Side-chain swaps in a minibinder against DNA polymerase IV

The target is DNA polymerase IV, with this sequence: MDAFFASVEQRDAPELKGKPVAVGGSSGRGVVAAASYEARVFGVRSAMPSVTAIRRCPDLIFVRPRFEVYKAVSQQIREIFLDYTDLVEPLSLDEAYLDVTENRRNLPSATATAEEIRARILAVTGLTASAGISYNKFLAKLASDMNKPNGQFVIPVKAGPRVVASLPVGKFHGIGPKTVERMEALGIRTGADLAAWSLPDLQRTFGKAGGWYHGIARAQDDRPVRPNRVRKSSGSETTFHSDLTDPESIEERVLAMADDVWEWVEKTGQHGRTVTVKAKYADFRIVTRSRTLAHPVRDRATLHATARSLIATLYPLRTGLRLVGVTMAGFGAEEPPSGQLDLL

The starting minibinder has this sequence: SVEEQFRYRSEKPMTEEEIEEVLRRLHDVSLMIVDALDPESEVEVDQEEEMVQRPEGLGWVPVFTRSINRRLSPELRQRVEDELREILGV

Predicted starting complex, target first:
């Protein structure tokens, strides 16, 4: 998606079209959540402090984020993706990897699939999207930036090594500004320069990342697209009117959230192996505690006992809690029913 | 007890909503770990986010700490690190 939050705001407020817009708070502690393409010309970027963005672009218009709208638009887009493939790996509300090698619409190519998806996104949401098409995640990500905005770009298998060889290291996804400076200091300016280093030398110089750099310098990336299953988790959470410190009161609320999850379990018949409790402290610090059981949770009492045990690991509390939640995940319906599970 | 720990500091400030999205995606990494371990083994994963001041004093960034009560093979640990790099953009 092209400048997602800002594009939604420009869609919904025509007077903002063509103007430098930043989604976020303009206060001294605010950051830019998204910048329109007009604002990006002035160097305004997501996660930039709002005061810095204003200095770079004095005409910058700030709008308050509407996350419920952004989530709704993201869901519309995800539903479009699922018409073509189950192999969808979301990275954020506005970005995902798709593996369309075997697509449900029987389209002749990934290029044709991407064209149809982008057209449907525009028709359904009124927003433009960009796509990168290639044979692995790294090159697809790289290609997605090559014809932005509202475009797509294909890196075929035969072109992959050549594209990487000529690419400045600053353009590699996963190589940050400090690493770029270090690489340039070592004489590594392009993928070809990076590819000239042996695996042991890269590992010695860059540690754990050396293996990754070695592979991507050769246009190699074997990471699969991992689908975001439609039902990865089911959860409930609540924010308190006033912060709670009393363990008994906190457990009561945790169990209430567990009951909401169990109602979903009763409606769907899906049983997960993983129970997670979430707590947000008065200072907004977030913690989670997860336990994966040997077998799916089959009754309410087990869910309750597990959730109670998990929340208890937070005691003694640092401060009061303002939110608790319970989530169930690990619905391995396709994997657990395999014939291998009849081994008693 | 903690057998494996992963600690990552964001290179840039994040909004609360961005932090929560990262935490949701990190939860998916927990599911990958479970899939790679003994099917009958119980696993506990603790996650914590906290804001820390940048070393340069230029604002606050989140640090994500992930603690696992199972030792991971070098291959699985590398897979986890690759997923975290993808999620955090590092």
């Amino acid at each position: 998606m092209d400048a997602f939050f800002a594009s939604v705001e420009q869609r919904d407020a025509p007077e903002l079209k063509g103007k430098p817009v930043a989604v976020g708070g303009s206060s001294g502690r605010g950051v830019v959540a998204a910048a329109s393409y007009e604002a990006r010309v002035f160097g305004v970027r997501s996660a930039m402090p709002s005061v810095t963005a204003i200095r770079r672009c004095p005409d910058l218009i700030f709008v308050r984020p509407r996350f419920e709208v952004y989530k709704a638009v993201s869901q519309q887009i995800r539903e479009i993706f699922l018409d073509y493939t189950d192999l969808v790996e979301p990275l954020s509300l506005d970005e995902a990897y798709l593996d369309v090698t075997e697509n449900r619409r029987n389209l002749p190519s990934a290029t044709a699939t991407a064209e149809e998806i982008r057209a449907r996104i525009l028709a359904v949401t009124g927003l433009t999207a960009s796509a990168g098409i290639s044979y692995n995640k790294f090159l697809a990500k790289l290609a997605s930036d090559m014809n932005k905005p509202n475009g797509q770009f294909v890196i075929p298998v035969k072109a992959g090594p050549r594209v990487v060889a000529s690419l400045p290291v600053g353009k590699f996804h996963g190589i940050g500004p400090k690493t770029v400076e270090r690489m340039e200091a070592l004489g590594i300016r392009t993928g070809a320069d990076l590819a000239a280093w042996s695996l042991p030398d890269l590992q010695r110089t860059f540690g754990k990342a050396g293996g990754w750099y070695h592979g991507i310098a050769r246009a190699q990336d074997d990471r699969p697209v991992r689908p975001n299953r439609v039902r990865k988790s089911s959860g409930s959470e609540t924010t308190f009117h006033s912060d709670l410190t009393d363990p008994e009161s906190i457990e009561e609320r945790v169990l209430a959230m567990a009951d909401d999850v169990w109602e979903w379990v009763e409606k769907t018949g899906q049983h997960g192996r993983t129970v997670t409790v979430k707590a947000k402290y008065a200072d907004f610090r977030i913690v989670t505690r997860s336990r994966t059981l040997a077998h799916p949770v089959r009754d309410r009492a087990t869910l309750h006992a597990t959730a109670r045990s998990l929340i208890a690991t937070l005691y003694p509390l640092r401060t009061g809690l303002r939110l608790v939640g319970v989530t169930m995940a690990g619905f391995g319906a396709e994997e657990p029913p395999s014939g291998q599970l009849d081994l008693l | 007890s903690v057998e494996e720990q992963f600690r990552y500091r964001s290179e840039k400030p994040m909004t609360e909503e961005e932090i929560e999205e990262v935490l949701r995606r990190l939860h998916d990494v927990s599911l990958m770990i479970v899939d790679a371990l003994d099917p009958e083994s119980e696993v506990e994963v603790d996650q914590e986010e906290e804001m820390v001041q940048r070393p340069e004093g230029l604002g606050w960034v989140p640090v994500f700490t992930r603690s696992i009560n199972r030792r991971l093979s070098p291959e699985l640990r590398q897979r986890v690190e690759d997923e975290l790099r993808e999620i955090l953009g590092v």

All structures and binding effects described here are computed predictions, and experiments might show something different.

What does V34->Q do in the binder's first helix? The candidate underperforms in silico, so the starting design remains the template, the best design so far on which each swap is made. Valine rests against target T292, and glutamine keeps that contact, while binder G89 gains a backbone hydrogen bond to target K178. A compact nonpolar side chain may fit against the threonine better than a flexible amide does.

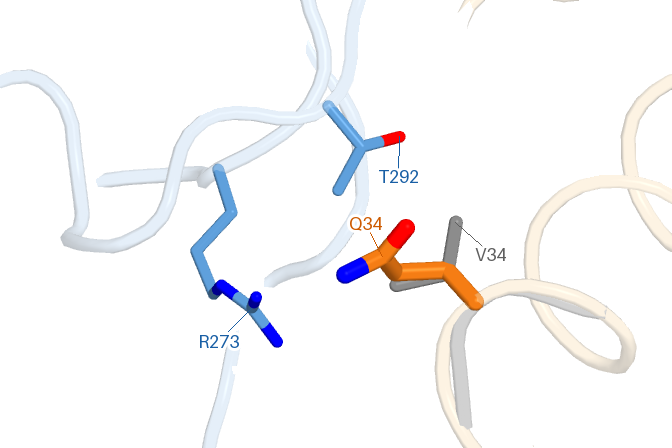
V34->Q is shown with target R273 and T292, with the old side chain in gray, the new one in orange and target residues in blue. In every panel, a dashed line is a polar contact in that particular model; the text counts only contacts that most of the models share.

How does R25->K, in the same helix, compare? It makes no appreciable predicted difference and is not kept. Arginine only grazes target L91, and lysine finds no lasting partner. The swap preserves a positive charge at the fringe of the interface, which may be why it matters little, even with a new hydrogen bond from binder E49 to the backbone of target I286.

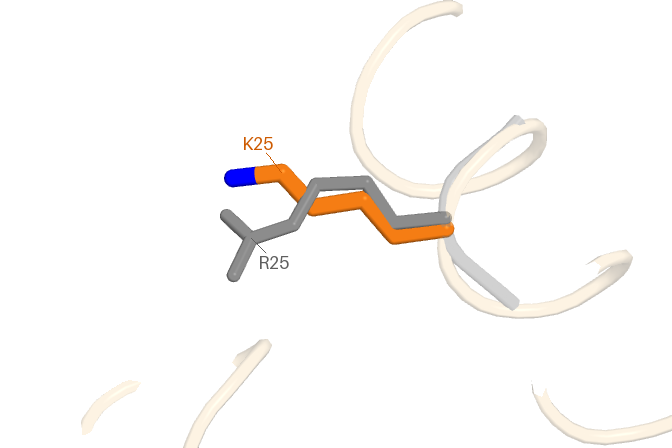
R25->K is shown with no target residue near enough to draw.

What happens when V34->H puts a ring on the first helix? The swap is expected to hurt, and valine stays. Histidine still lies against target T292, but the backbone of binder P39 loses its hydrogen bond to target R273. Glutamine and histidine are both larger and more polar than valine, so either property could account for their shared result.

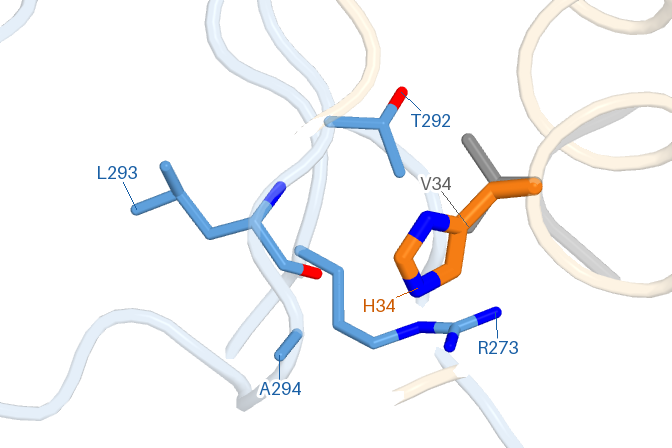
V34->H appears beside target R273, T292, L293 and A294.

Does reversing a charge in the second helix with E83->K matter? The candidate is level with the template in silico and is set aside. Glutamate scarcely reaches target R226, and lysine has no regular target contact, so there is probably little attraction to lose.

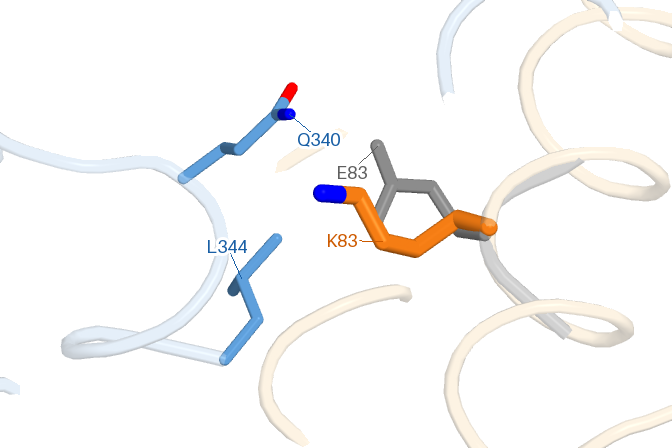
E83->K is drawn with target Q340 and L344.

What about the same reversal in the first helix, E16->K? This candidate underperforms the template in silico. Glutamate forms a salt bridge with target K280, whereas lysine sets one positive charge next to another. The binder shifts, and its E20 and L31 lose their packing against target I286 and A329, respectively. Trading attraction for repulsion is the likely cause, and E16 is retained.

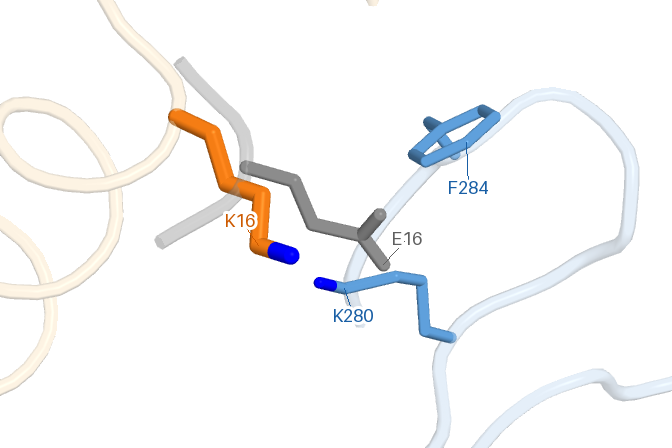
E16->K is shown alongside target K280 and F284.

How does the loop after the first helix take E40->Y? Predicted binding is essentially unchanged, so the template stands. Glutamate just brushes target A294, while tyrosine settles against target H295. Aromatic rings can pack well with histidine, but this contact seems to add little.

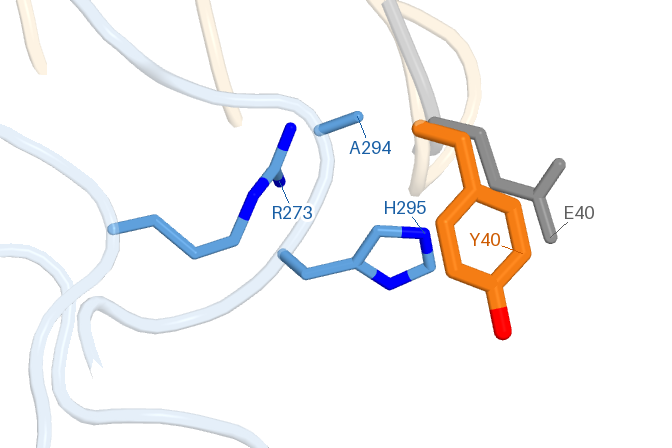
E40->Y appears with target R273, A294 and H295.

What comes of D28->R in the middle of the first helix? It is expected to hurt and is dropped. Aspartate makes only marginal contact with target K232. The longer arginine reaches target R229 and lies against it, bringing like charges together. Repulsion in this basic patch plausibly outweighs the added packing.

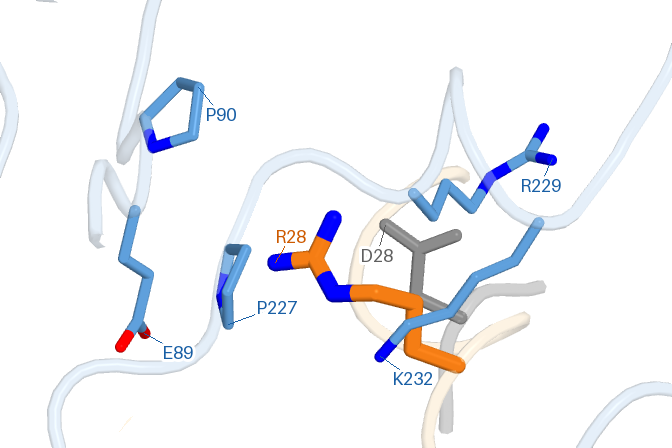
D28->R is shown among target E89, P90, P227, R229 and K232.

What is the effect of Q47->H in the binder's second strand? The candidate roughly ties with the template in silico, and glutamine stays. Its side-chain hydrogen bond to target T288 disappears with histidine, but the backbone pairing with T288 survives. Elsewhere, binder E11 gains a hydrogen bond to the backbone of target K178, and binder P13 meets target A47. These gains may offset the loss, or the backbone pairing may be what matters most here.

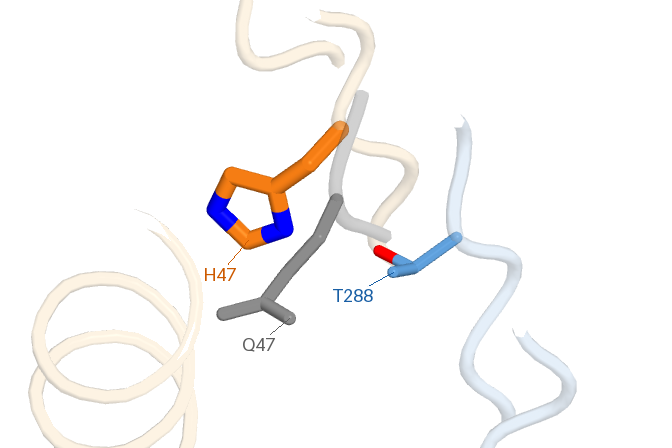
Q47->H is drawn next to target T288.

How does a nonpolar residue fare in the second helix with E83->L? The predicted effect is neutral, and the swap is not adopted. Leucine, like lysine before it, gives up the faint contact with target R226 and finds no replacement. Binder E11 and P13 pick up packing against target K178 and A47, respectively, without evident benefit. Position 83 appears indifferent to the chemistries tried.

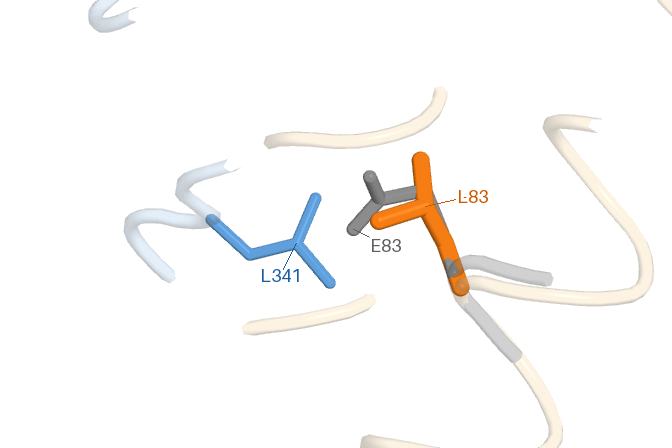
E83->L is shown with target L341.

What does K12->F do in the loop before the first helix? The candidate underperforms in silico, so lysine remains. Neither side chain holds a consistent contact with the target, although binder E50, far along the chain, stops packing against target R285. The contacts at position 12 do not explain the result.

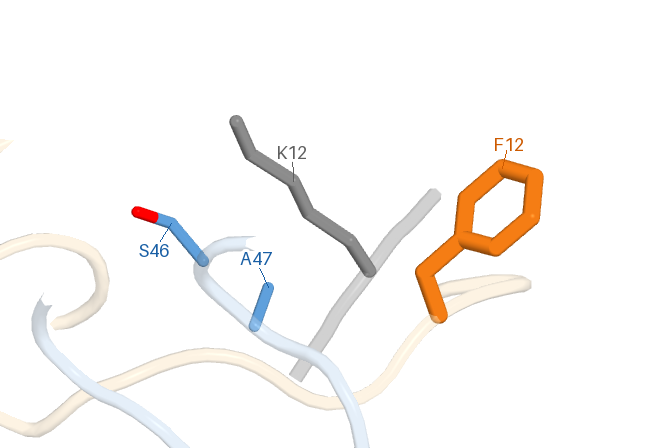
K12->F appears with target S46 and A47.

Does E18->R, early in the first helix, change anything? It is expected neither to help nor to hurt, and is left out. Neither residue engages the target steadily, and the only added contact is between binder E11 and target K178. Comparison with E16->K suggests that the cost of a charge reversal depends on whether the side chain faces a charged partner.

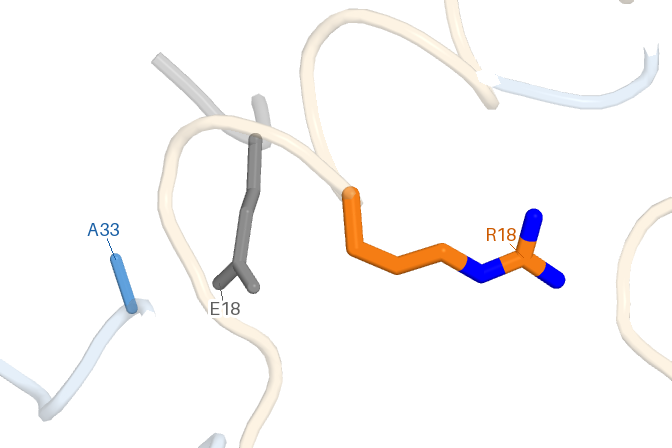
E18->R is drawn with target A33.

What if E40->W brings a larger ring to the loop after the first helix? The candidate performs much like the template in silico and does not replace it. Tryptophan exchanges glutamate's glancing contact with target A294 for packing against target H295, as tyrosine does. Both aromatic swaps show that an added contact need not improve a design.

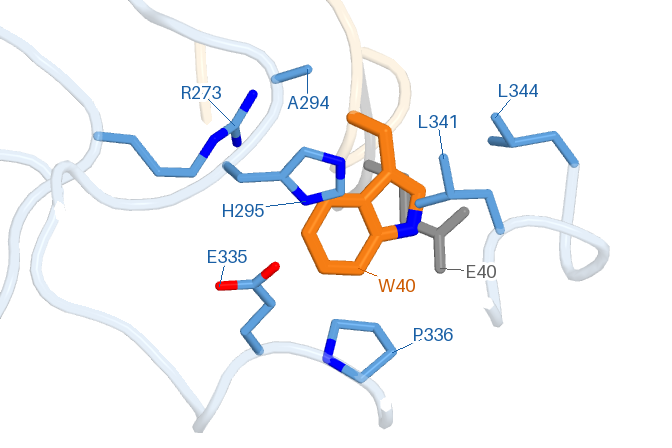
E40->W is shown with nearby target residues, including R273, A294 and H295.

How does E86->R near the end of the second helix turn out? Predicted binding stays about the same, and the template keeps its glutamate. That glutamate forms a salt bridge with target R223, while arginine has no stable partner. The bridge seems dispensable, perhaps because ion pairs exposed to water often contribute little. Unlike lysine at binder position 16, this arginine also avoids sitting next to a like charge on the target.

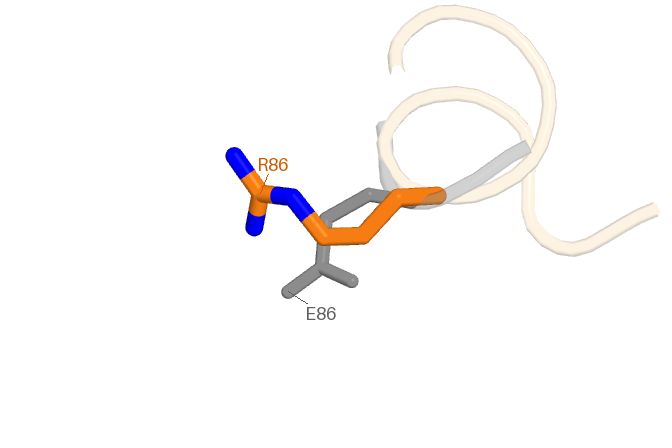
E86->R is shown without target residues, as none lies close enough.

What follows from E49->M in the second strand? The candidate outperforms the template by a wide margin in silico and becomes the new template. Glutamate offers only backbone pairing with target I286. Methionine preserves that pairing and also packs against the isoleucine, a natural partner for a flexible nonpolar side chain. Meanwhile, binder E40 gains packing with target H295, and binder E20 loses both its contact with target I286 and its unfavorable closeness to target E237. Better nonpolar packing probably drives the gain, though relief of that repulsion may contribute.

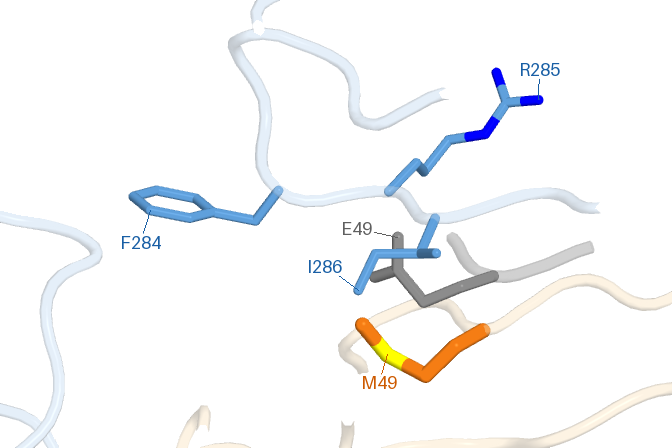
E49->M appears beside target F284, R285 and I286.

With M49 in place, what does G59->Q do in the third strand? It is expected to help, and the template now carries both swaps. Glycine has no persistent target contact, whereas glutamine reaches target P49 and rests against it. The binder also shifts: its E16 gains a salt bridge with target K278 and packing with target I286, though it nears the like charge of target E237. Binder T15 and E17 lose contact with target S46 and F5, respectively, and binder E20 loses its bridge to target K280. The benefit could come from the new side chain's packing, from the adjusted pose, or from glutamine suiting a strand better than glycine does.

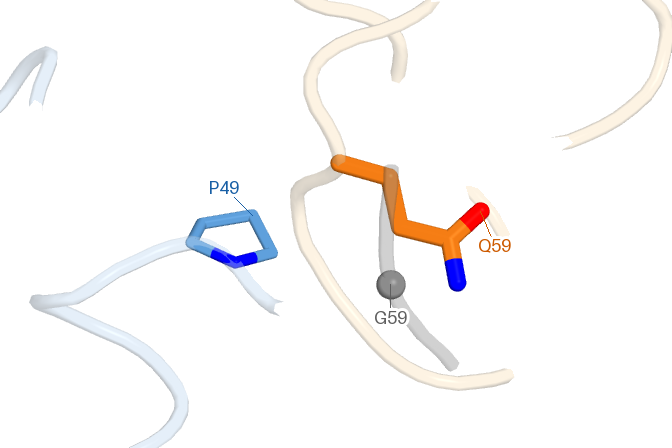
G59->Q is drawn next to target P49.

How does this template respond to L37->T, in the loop after the first helix? The candidate underperforms heavily in silico and is discarded. Neither leucine nor threonine has a sustained target contact, yet the binder adopts a different pose. Direct contacts cannot account for this. Leucine may support the binder's own fold between helix and strand in a way that the smaller, more polar threonine cannot.

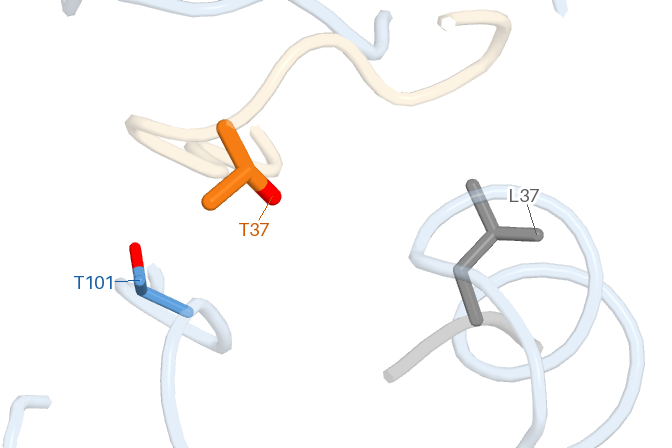
L37->T is shown with target T101, with the old binder laid onto the new pose.

What results from trimming a second-strand side chain with V43->A? The candidate is on a par with the template in silico, so valine stays. Both residues pair with target T292 through the backbone, which probably explains the tolerance. Binder V34 loses its packing against target L293 at no clear cost.

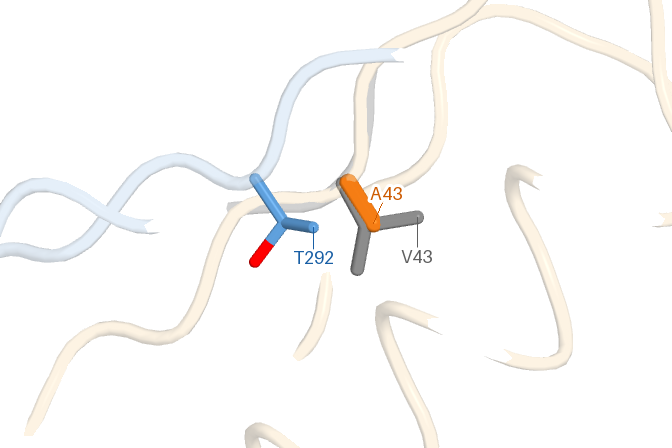
V43->A appears with target T292.

The best design overall carries E49->M/G59->Q and far outperforms the starting design in silico, with a confidently predicted interface. Its sequence is: SVEEQFRYRSEKPMTEEEIEEVLRRLHDVSLMIVDALDPESEVEVDQEMEMVQRPEGLQWVPVFTRSINRRLSPELRQRVEDELREILGV

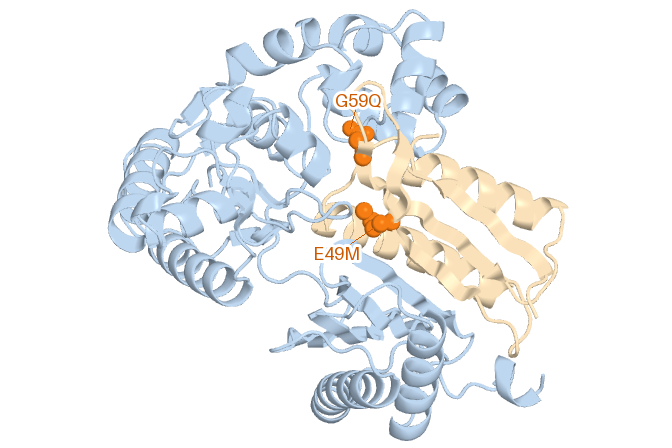
The whole final complex shows the target in pale blue and the binder in pale orange, with the side chains of E49->M/G59->Q as orange spheres.

What, then, does this target want from a binder? The predictions favor a strand that pairs with the target's own, with binder positions 43, 45 and 47 bonding through their backbones to target T292, S290 and T288. Alanine at 43 and histidine at 47 preserve that pairing and are tolerated. Acidic side chains match the arginines alongside, with binder E42 and E44 meeting target R291, and binder D46 and E48 meeting target R289, although none of these is tested by a swap.

Further along the binder, the predictions favor methionine over glutamate at 49. It packs against target I286 when first introduced and against target R285 in the final pose. They also favor glutamine over glycine at 59, within reach of target P49. On the first helix, they favor an acid at 16, facing target K278 and K280, and a compact nonpolar residue at 34, against target T292. Binder L23, H27 and L31 add packing along the same target sheet.

The changes to avoid, according to the predictions, are positive charges at binder positions 16 and 28, where they face basic target residues, and larger polar side chains at 34. Binder L37 and K12 are best retained despite having no steady partner on the target, while the swaps tried at 18, 25, 40, 83 and 86 offer no predicted advantage.